Side-chain replacements in an antibody Fv directed at a DUF695 protein

The binder covered a strongly acidic face of its target, a DUF695 domain-containing protein from Rathayibacter. Strands, loops and part of a helix made up this surface, with aromatic side chains scattered among the carboxylates. All structures and binding effects described here were predicted by computation, and none was measured.

Target sequence: MSETFLEIHVPLTREPGAPEQADDDEYLFPWIDEIETLLAELEGPVEEYDSGEEWANADGEPEYLFFVTGGTEAELAAVARSVALLPSVPTGVYATMNDSAGETGEGAPVDIGL

Starting Fv: VH: QVQLQQSGPELVRPGASVKMSCKASGYKFTRYPMHWVKQRPGQALEWIGMIMPLRSSATLNQKFRGKATLNVDKSSNTAYMQLSSLTSEDSAVYYCARDSFRTGYWGQGTTLTVSS VL: DIQMTQSPASLSASVGETVTITCRASENKSNWRTWYQQKQGKSPQLLVYNGYNSGEGVPSRFSGSGSGTQFSLKINSLQPEDFGGYFCQHSSFGISTFGGGTKLEVK

Predicted complex (target, then binder):
Amino acid sequence: MSETFLEIHVPLTREPGAPEQADDDEYLFPWIDEIETLLAELEGPVEEYDSGEEWANADGEPEYLFFVTGGTEAELAAVARSVALLPSVPTGVYATMNDSAGETGEGAPVDIGL
Amino acid sequence: QVQLQQSGPELVRPGASVKMSCKASGYKFTRYPMHWVKQRPGQALEWIGMIMPLRSSATLNQKFRGKATLNVDKSSNTAYMQLSSLTSEDSAVYYCARDSFRTGYWGQGTTLTVSS
Amino acid sequence: DIQMTQSPASLSASVGETVTITCRASENKSNWRTWYQQKQGKSPQLLVYNGYNSGEGVPSRFSGSGSGTQFSLKINSLQPEDFGGYFCQHSSFGISTFGGGTKLEVK
Repeated sequence: MSETFLEIHVPLTREPGAPEQADDDEYLFPWIDEIETLLAELEGPVEEYDSGEEWANADGEPEYLFFVTGGTEAELAAVARSVALLPSVPTGVYATMNDSAGETGEGAPVDIGL
Repeated sequence: QVQLQQSGPELVRPGASVKMSCKASGYKFTRYPMHWVKQRPGQALEWIGMIMPLRSSATLNQKFRGKATLNVDKSSNTAYMQLSSLTSEDSAVYYCARDSFRTGYWGQGTTLTVSS
Repeated sequence: DIQMTQSPASLSASVGETVTITCRASENKSNWRTWYQQKQGKSPQLLVYNGYNSGEGVPSRFSGSGSGTQFSLKINSLQPEDFGGYFCQHSSFGISTFGGGTKLEVK
């Protein structure tokens, strides 16, 4: 059976002129740690579904994805909104509802109230 | 079905360079990072780095700066890793992996032997 | 750099026993904690992700637990096919650190 989850897409903004290859010390977006901490401290019903990871959307723009499950769609959307409103998190956060049989990024949009 | 098929074993001399490949199938190659991992015999896995194929943007473990170079060929869904200035310390099995979203997809490994 | 300490490095047990393998991370950068099984000469196979969730097709006798900097893999009622290598992984920003491994041997 497929499992449903919300994908939270956070834009990765790279500085102009960044090198093609960088050391791991230079791949640093502090909001990733802040988001992971927020998600790890959830007390249910919403919880983390999978680890976050960098991903490229259809336009070739890099994003970092976070995955949450449990609760209702409204509860999932509220968590995504909390993520988007963290002070360090860039604008352009959006969410889609997907399932374990679906392709990443091809889920149904979810309004998170931004 | 996600599949990562790595190139065959390599036997090379110290000081040489080697380029190994990882051909991906069963998913949209350009949308997910490809990771590379080193494992010397009887030792722990060691993360080398990752590359995002669409823009060929890579992040390397600082330990492998100057040693490893990551590239892709989007038309063949193939990731490449080049290792330079080889020494006996580079003798290991090297894995490519797509480690995201509830599953660990790993290639079968490429054995590199650096011998004079 | 996050450092991972895995213990024990080796463990002898009999079929039917229950064992626990533990990892400690030097920092709590994320809760993303993964356990792998690796048979000699084979690529790693996922057992547990996100600390608690079983990978696809993984028997229920494998379970993960823990929080913060310490997390564990428990194997209930060992089967003959469970003997082999085990290691943990901690991931943050897509950057991975692996534990030193545990060799689980039949007593």

Binder residues are labeled HC (heavy chain) or LC (light chain), and unlabeled residues belong to the target. Numbering is sequential along each chain. Each step was compared with the reference, the best design up to that point.

1. LC S92F, in CDR-L3, was computed to be unfavorable. The serine had hydrogen-bonded to Asp33 on the target helix. Phenylalanine offered no hydroxyl and needed much more room, either of which could have mattered, but the variant could not be placed reliably on the target.

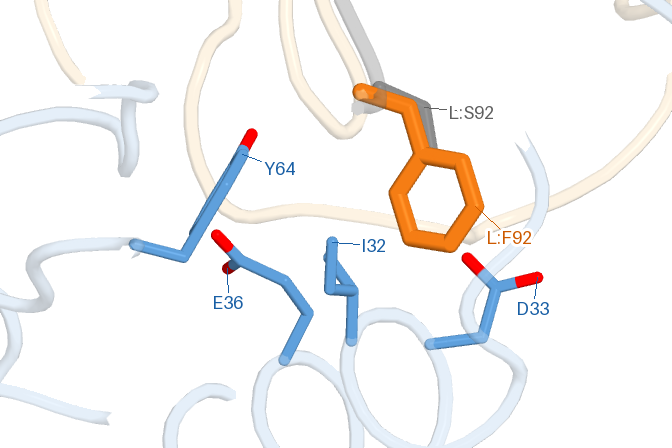
LC S92F overlaid on the earlier pose near Asp33 and Glu36, with the old side chain gray, the new one orange and target residues blue. Each close-up shows one of several predicted models, with close polar atoms joined by dashes; the description keeps to bonds found in a majority of the models.

2. LC Y49L ranked lower. This framework tyrosine had only grazed the target's Tyr49 and Asp50, and the leucine variant's binding mode was uncertain. Such slight contacts did not explain the loss.

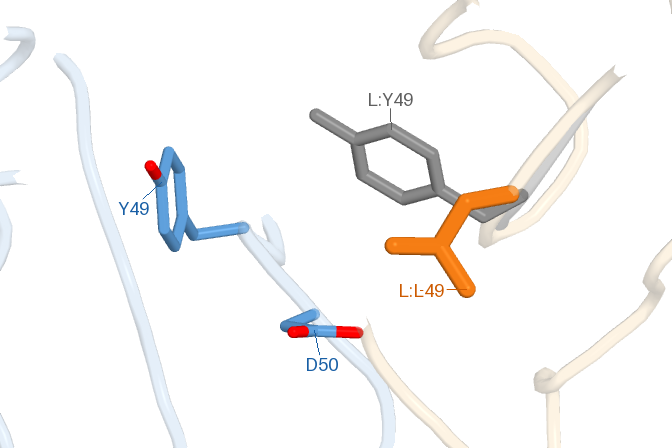
LC Y49L overlaid on the earlier pose beside the target's Tyr49 and Asp50.

3. HC R102W, in CDR-H3, was predicted to diminish binding. The arginine had lain against Tyr49 and Asp50, hydrogen-bonding to the former and, through its backbone, to the latter. No dependable pose emerged with tryptophan. A flexible, positive side chain probably suited this acidic loop better than a rigid, neutral ring system.

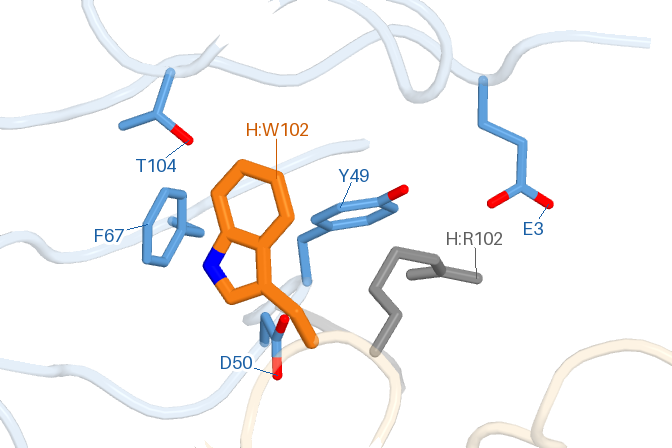
HC R102W overlaid on the earlier pose near Tyr49, Asp50 and Phe67.

4. With HC P33N, in CDR-H1, computed binding went down. The proline had just brushed Glu54, and the variant's position was unresolved. Since proline restricts the backbone, its value may have lain in shaping the loop.

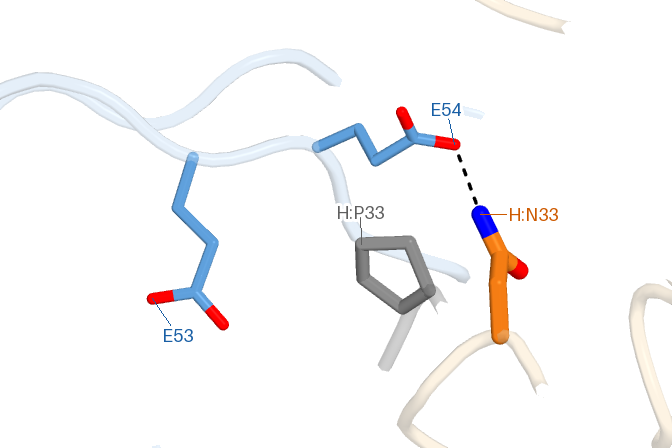
HC P33N beside Glu53 and Glu54.

5. HC S56N, in CDR-H2, also ranked lower. The serine had made only marginal contact with Glu20, and the asparagine variant lacked a trustworthy pose, so the cause remained unclear.

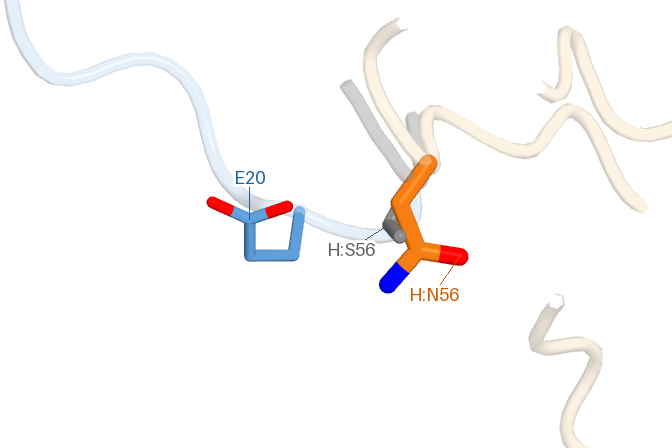
HC S56N overlaid on the earlier pose near Glu20.

6. LC F93S, in CDR-L3, was predicted to boost binding and became the reference. The phenylalanine had rested against Leu28, Phe29, Ile32 and Asp33. Serine gave up that packing but hydrogen-bonded to Asp33 and, through its backbone, to Glu36, while neighboring LC Ser92 gained a hydrogen bond to Glu36. A small polar residue apparently let the loop engage the helix carboxylates more effectively.

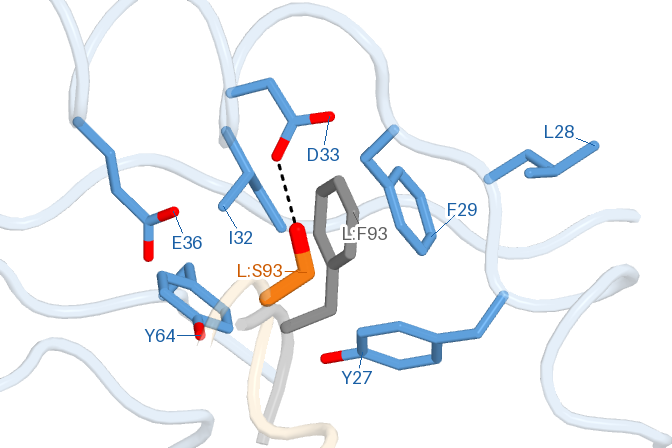
LC F93S with Leu28, Phe29, Ile32, Asp33 and Glu36.

7. HC M52L, in CDR-H2, ranked far lower. Methionine had stretched across Glu54, Trp55 and Ala56, whereas the leucine variant could not be positioned with confidence. Both side chains are hydrophobic, which suggested that this strand needed methionine's reach and unbranched shape.

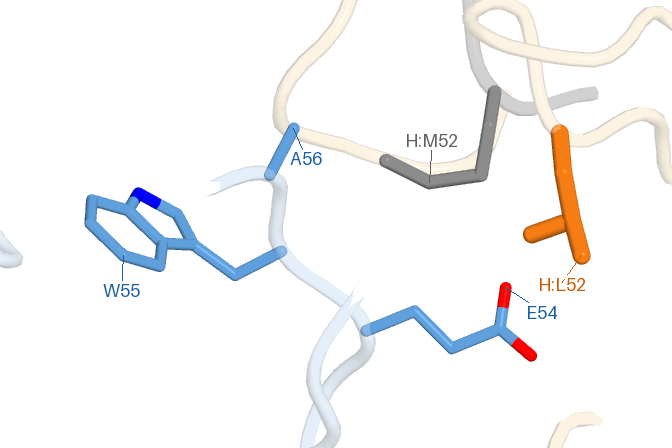
HC M52L against Glu54, Trp55 and Ala56.

8. HC R102N was computed to be strongly unfavorable. In the reference, the arginine leaned on Tyr49 and made a backbone hydrogen bond to Asp50; with asparagine, the pose was uncertain. Neither an aromatic nor a short polar residue had substituted for it, pointing to a need for length, positive charge or both.

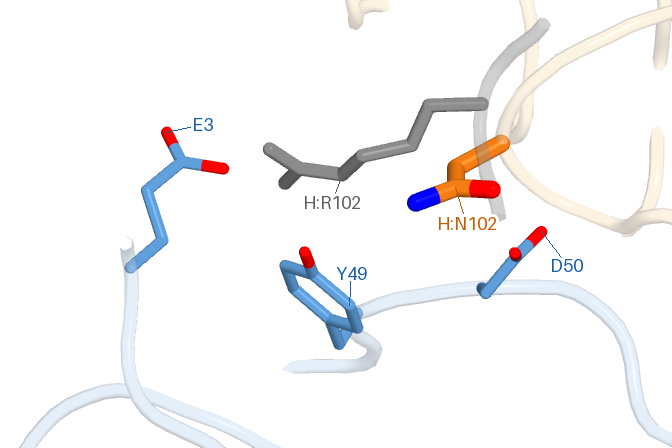
HC R102N overlaid on the earlier pose near Tyr49 and Asp50.

9. The LC W32Y variant, altered in CDR-L1, was predicted to bind more tightly and became the reference, retaining LC F93S. Tryptophan had covered Glu48 through Ser51, while tyrosine contacted Glu36 and Asp50 through Gly52. LC Tyr49 and LC Asn50 now pressed against Asp50, and LC Asn53 hydrogen-bonded to the target's Tyr49 backbone, although HC Arg31 lost its packing against Ala56. The smaller ring may have let the light chain settle closer to this loop.

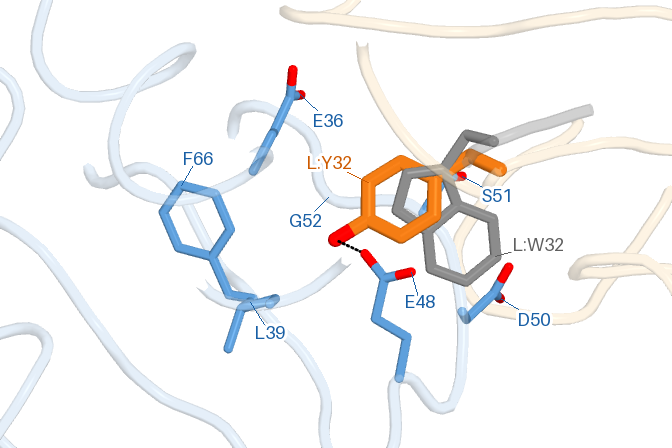
LC W32Y among Glu36, Glu48, Asp50, Ser51 and Gly52.

10. Computed binding went down sharply with HC R55I, in CDR-H2. Arginine had formed a salt bridge with Glu61 and a hydrogen bond to the Gly60 backbone; isoleucine merely skimmed Pro62. Some contacts appeared elsewhere, but HC Arg31 lost Ala58, HC Met50 lost Tyr27, and the backbone bond between HC Ala58 and Ala22 disappeared. The branched side chain may have unsettled CDR-H2.

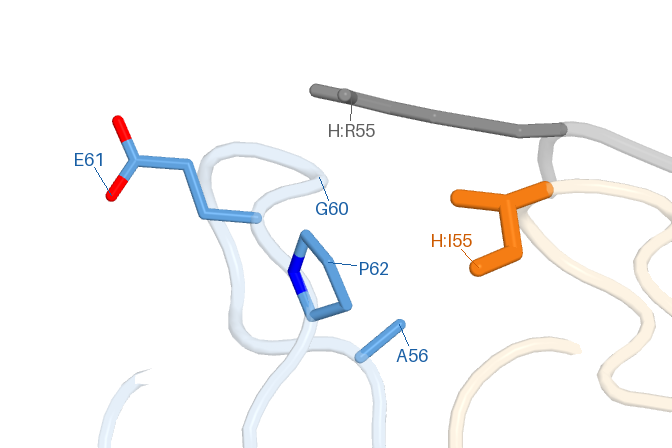
HC R55I near Gly60, Glu61 and Pro62.

11. LC S92D was predicted to diminish binding greatly. It replaced the serine's hydrogen bond to Glu36 with a negative charge close to both Asp33 and Glu36, making repulsion a likely contributor. Farther away, HC His35 and HC Ser100 lost hydrogen bonds to Glu53, and HC Arg102 no longer rested on Tyr49.

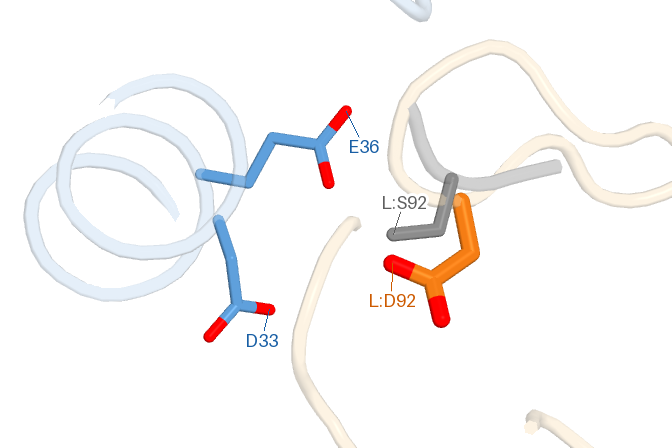
LC S92D beside Asp33 and Glu36.

12. LC S92G ranked much lower too. Glycine lost the hydrogen bond to Glu36 and scarcely reached that residue or Tyr64. LC Tyr32 also parted from Glu36, and the heavy chain exchanged several hydrogen bonds. Because glycine added neither bulk nor charge, the missing hydroxyl was the simplest explanation shared by all three replacements here.

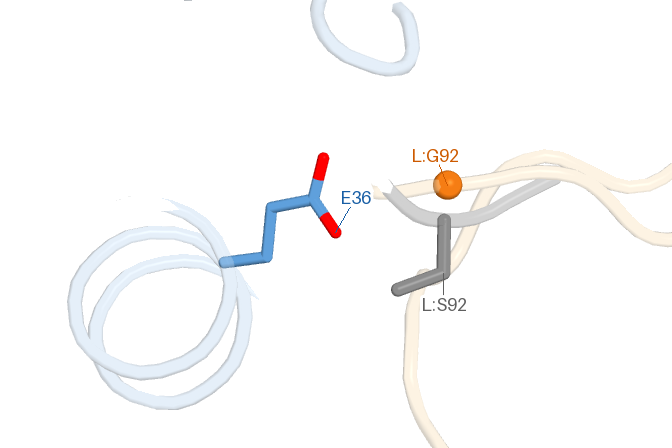
LC S92G beside Glu36.

13. The HC P33L variant was predicted to bind far more weakly. By now the proline sat against Glu53, and leucine yielded no reliable complex. A larger nonpolar side chain may have crowded the strand or failed to hold the loop's shape.

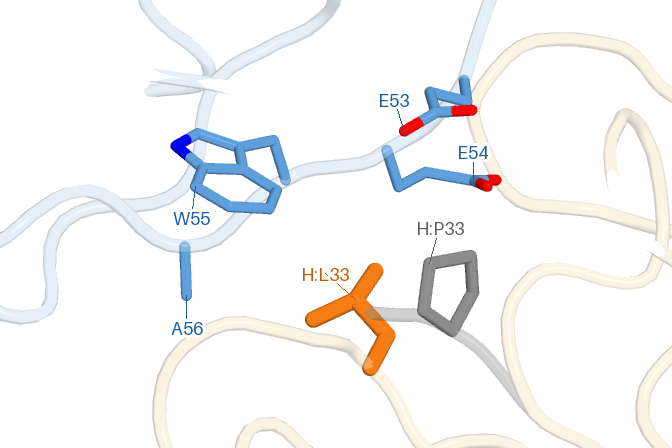
HC P33L beside the strand from Glu53 to Ala56.

14. HC P33H was likewise computed to be very unfavorable. Histidine could in principle have hydrogen-bonded to Glu53, which the proline had touched, but no convincing pose resulted. The losses with amide, aliphatic and aromatic replacements together suggested a need for proline's compact, constrained ring.

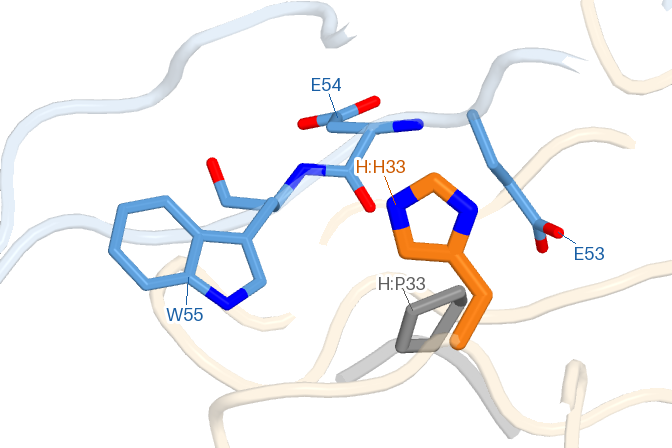
HC P33H overlaid on the earlier pose near Glu53, Glu54 and Trp55.

15. HC H35M, in CDR-H1, lowered computed binding substantially. Histidine had hydrogen-bonded to Glu53, whereas methionine kept no stable target contact. HC Phe101 gained contact with Ser51, but HC Pro33 lost Glu53, HC Met50 lost Tyr27, and HC Lys28 lost its salt bridge to Glu106. Glu53 evidently favored a polar partner, which methionine could not supply.

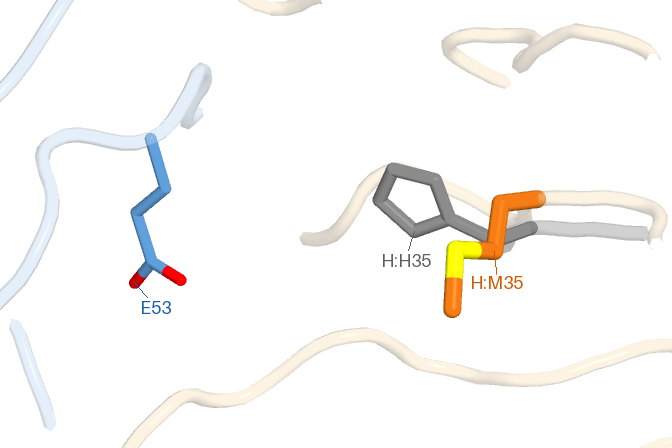
HC H35M beside Glu53.

16. HC R55P ranked higher and became the reference. The arginine's bonds to Gly60 and Glu61 vanished, and proline made no persistent target contact. HC Met50 also lost Tyr27, and hydrogen bonds from HC Tyr32 to Glu103 and HC Phe101 to Asp50 disappeared. The contacts did not explain the gain, though proline may have stabilized the CDR-H2 turn. The salt bridge was thus dispensable, and its loss alone could not account for the result with isoleucine.

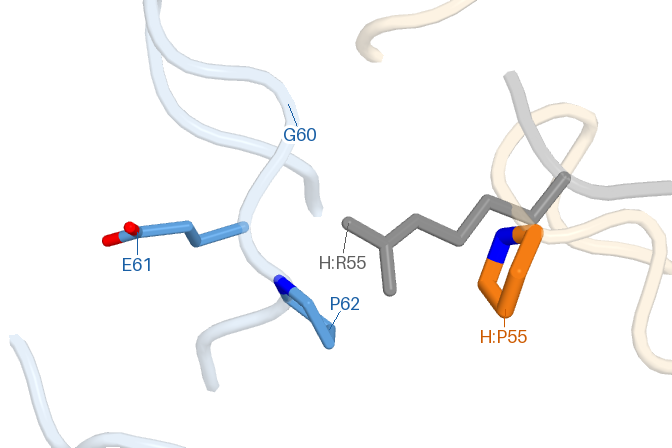
HC R55P near Gly60, Glu61 and Pro62.

The best design overall carried LC F93S + LC W32Y + HC R55P. It ranked far higher than the starting Fv, and its interface was predicted with confidence.

Final Fv: VH: QVQLQQSGPELVRPGASVKMSCKASGYKFTRYPMHWVKQRPGQALEWIGMIMPLPSSATLNQKFRGKATLNVDKSSNTAYMQLSSLTSEDSAVYYCARDSFRTGYWGQGTTLTVSS VL: DIQMTQSPASLSASVGETVTITCRASENKSNYRTWYQQKQGKSPQLLVYNGYNSGEGVPSRFSGSGSGTQFSLKINSLQPEDFGGYFCQHSSSGISTFGGGTKLEVK

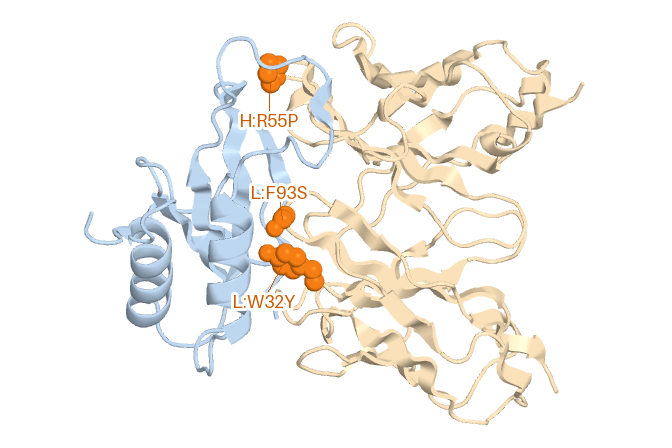
The final complex, with the target pale blue, the binder pale orange and side chains differing from the start shown as orange spheres.

Along the strand from Glu53 to Ala56, the predictions favored compact HC Pro33, a hydrogen-bonding HC His35 and flexible, hydrophobic HC Met52. The loop from Glu48 to Gly52 was best served by long, positive HC Arg102 and by tyrosine rather than tryptophan at LC 32, with LC Tyr49 retained. Small hydroxyl residues at LC 92 and LC 93 suited the acidic helix, while HC 55 favored proline despite its lack of steady contact.

Other positions supported the modeled interface but were never varied. HC Phe101 nestled against Trp55, Leu65 and Phe67, HC Ala58 and HC Leu60 made backbone bonds within the stretch from Glu20 to Asp24, and HC Arg31, HC Arg65 and LC Lys29 formed salt bridges with Glu106, Asp23 and Asp33, respectively.

The predictions argued against negative charge beside Asp33 and Glu36, large rings at LC 92 and LC 93, the branched side chains tried at HC 52 and HC 55, and removal of the polar partners of Glu36 and Glu53.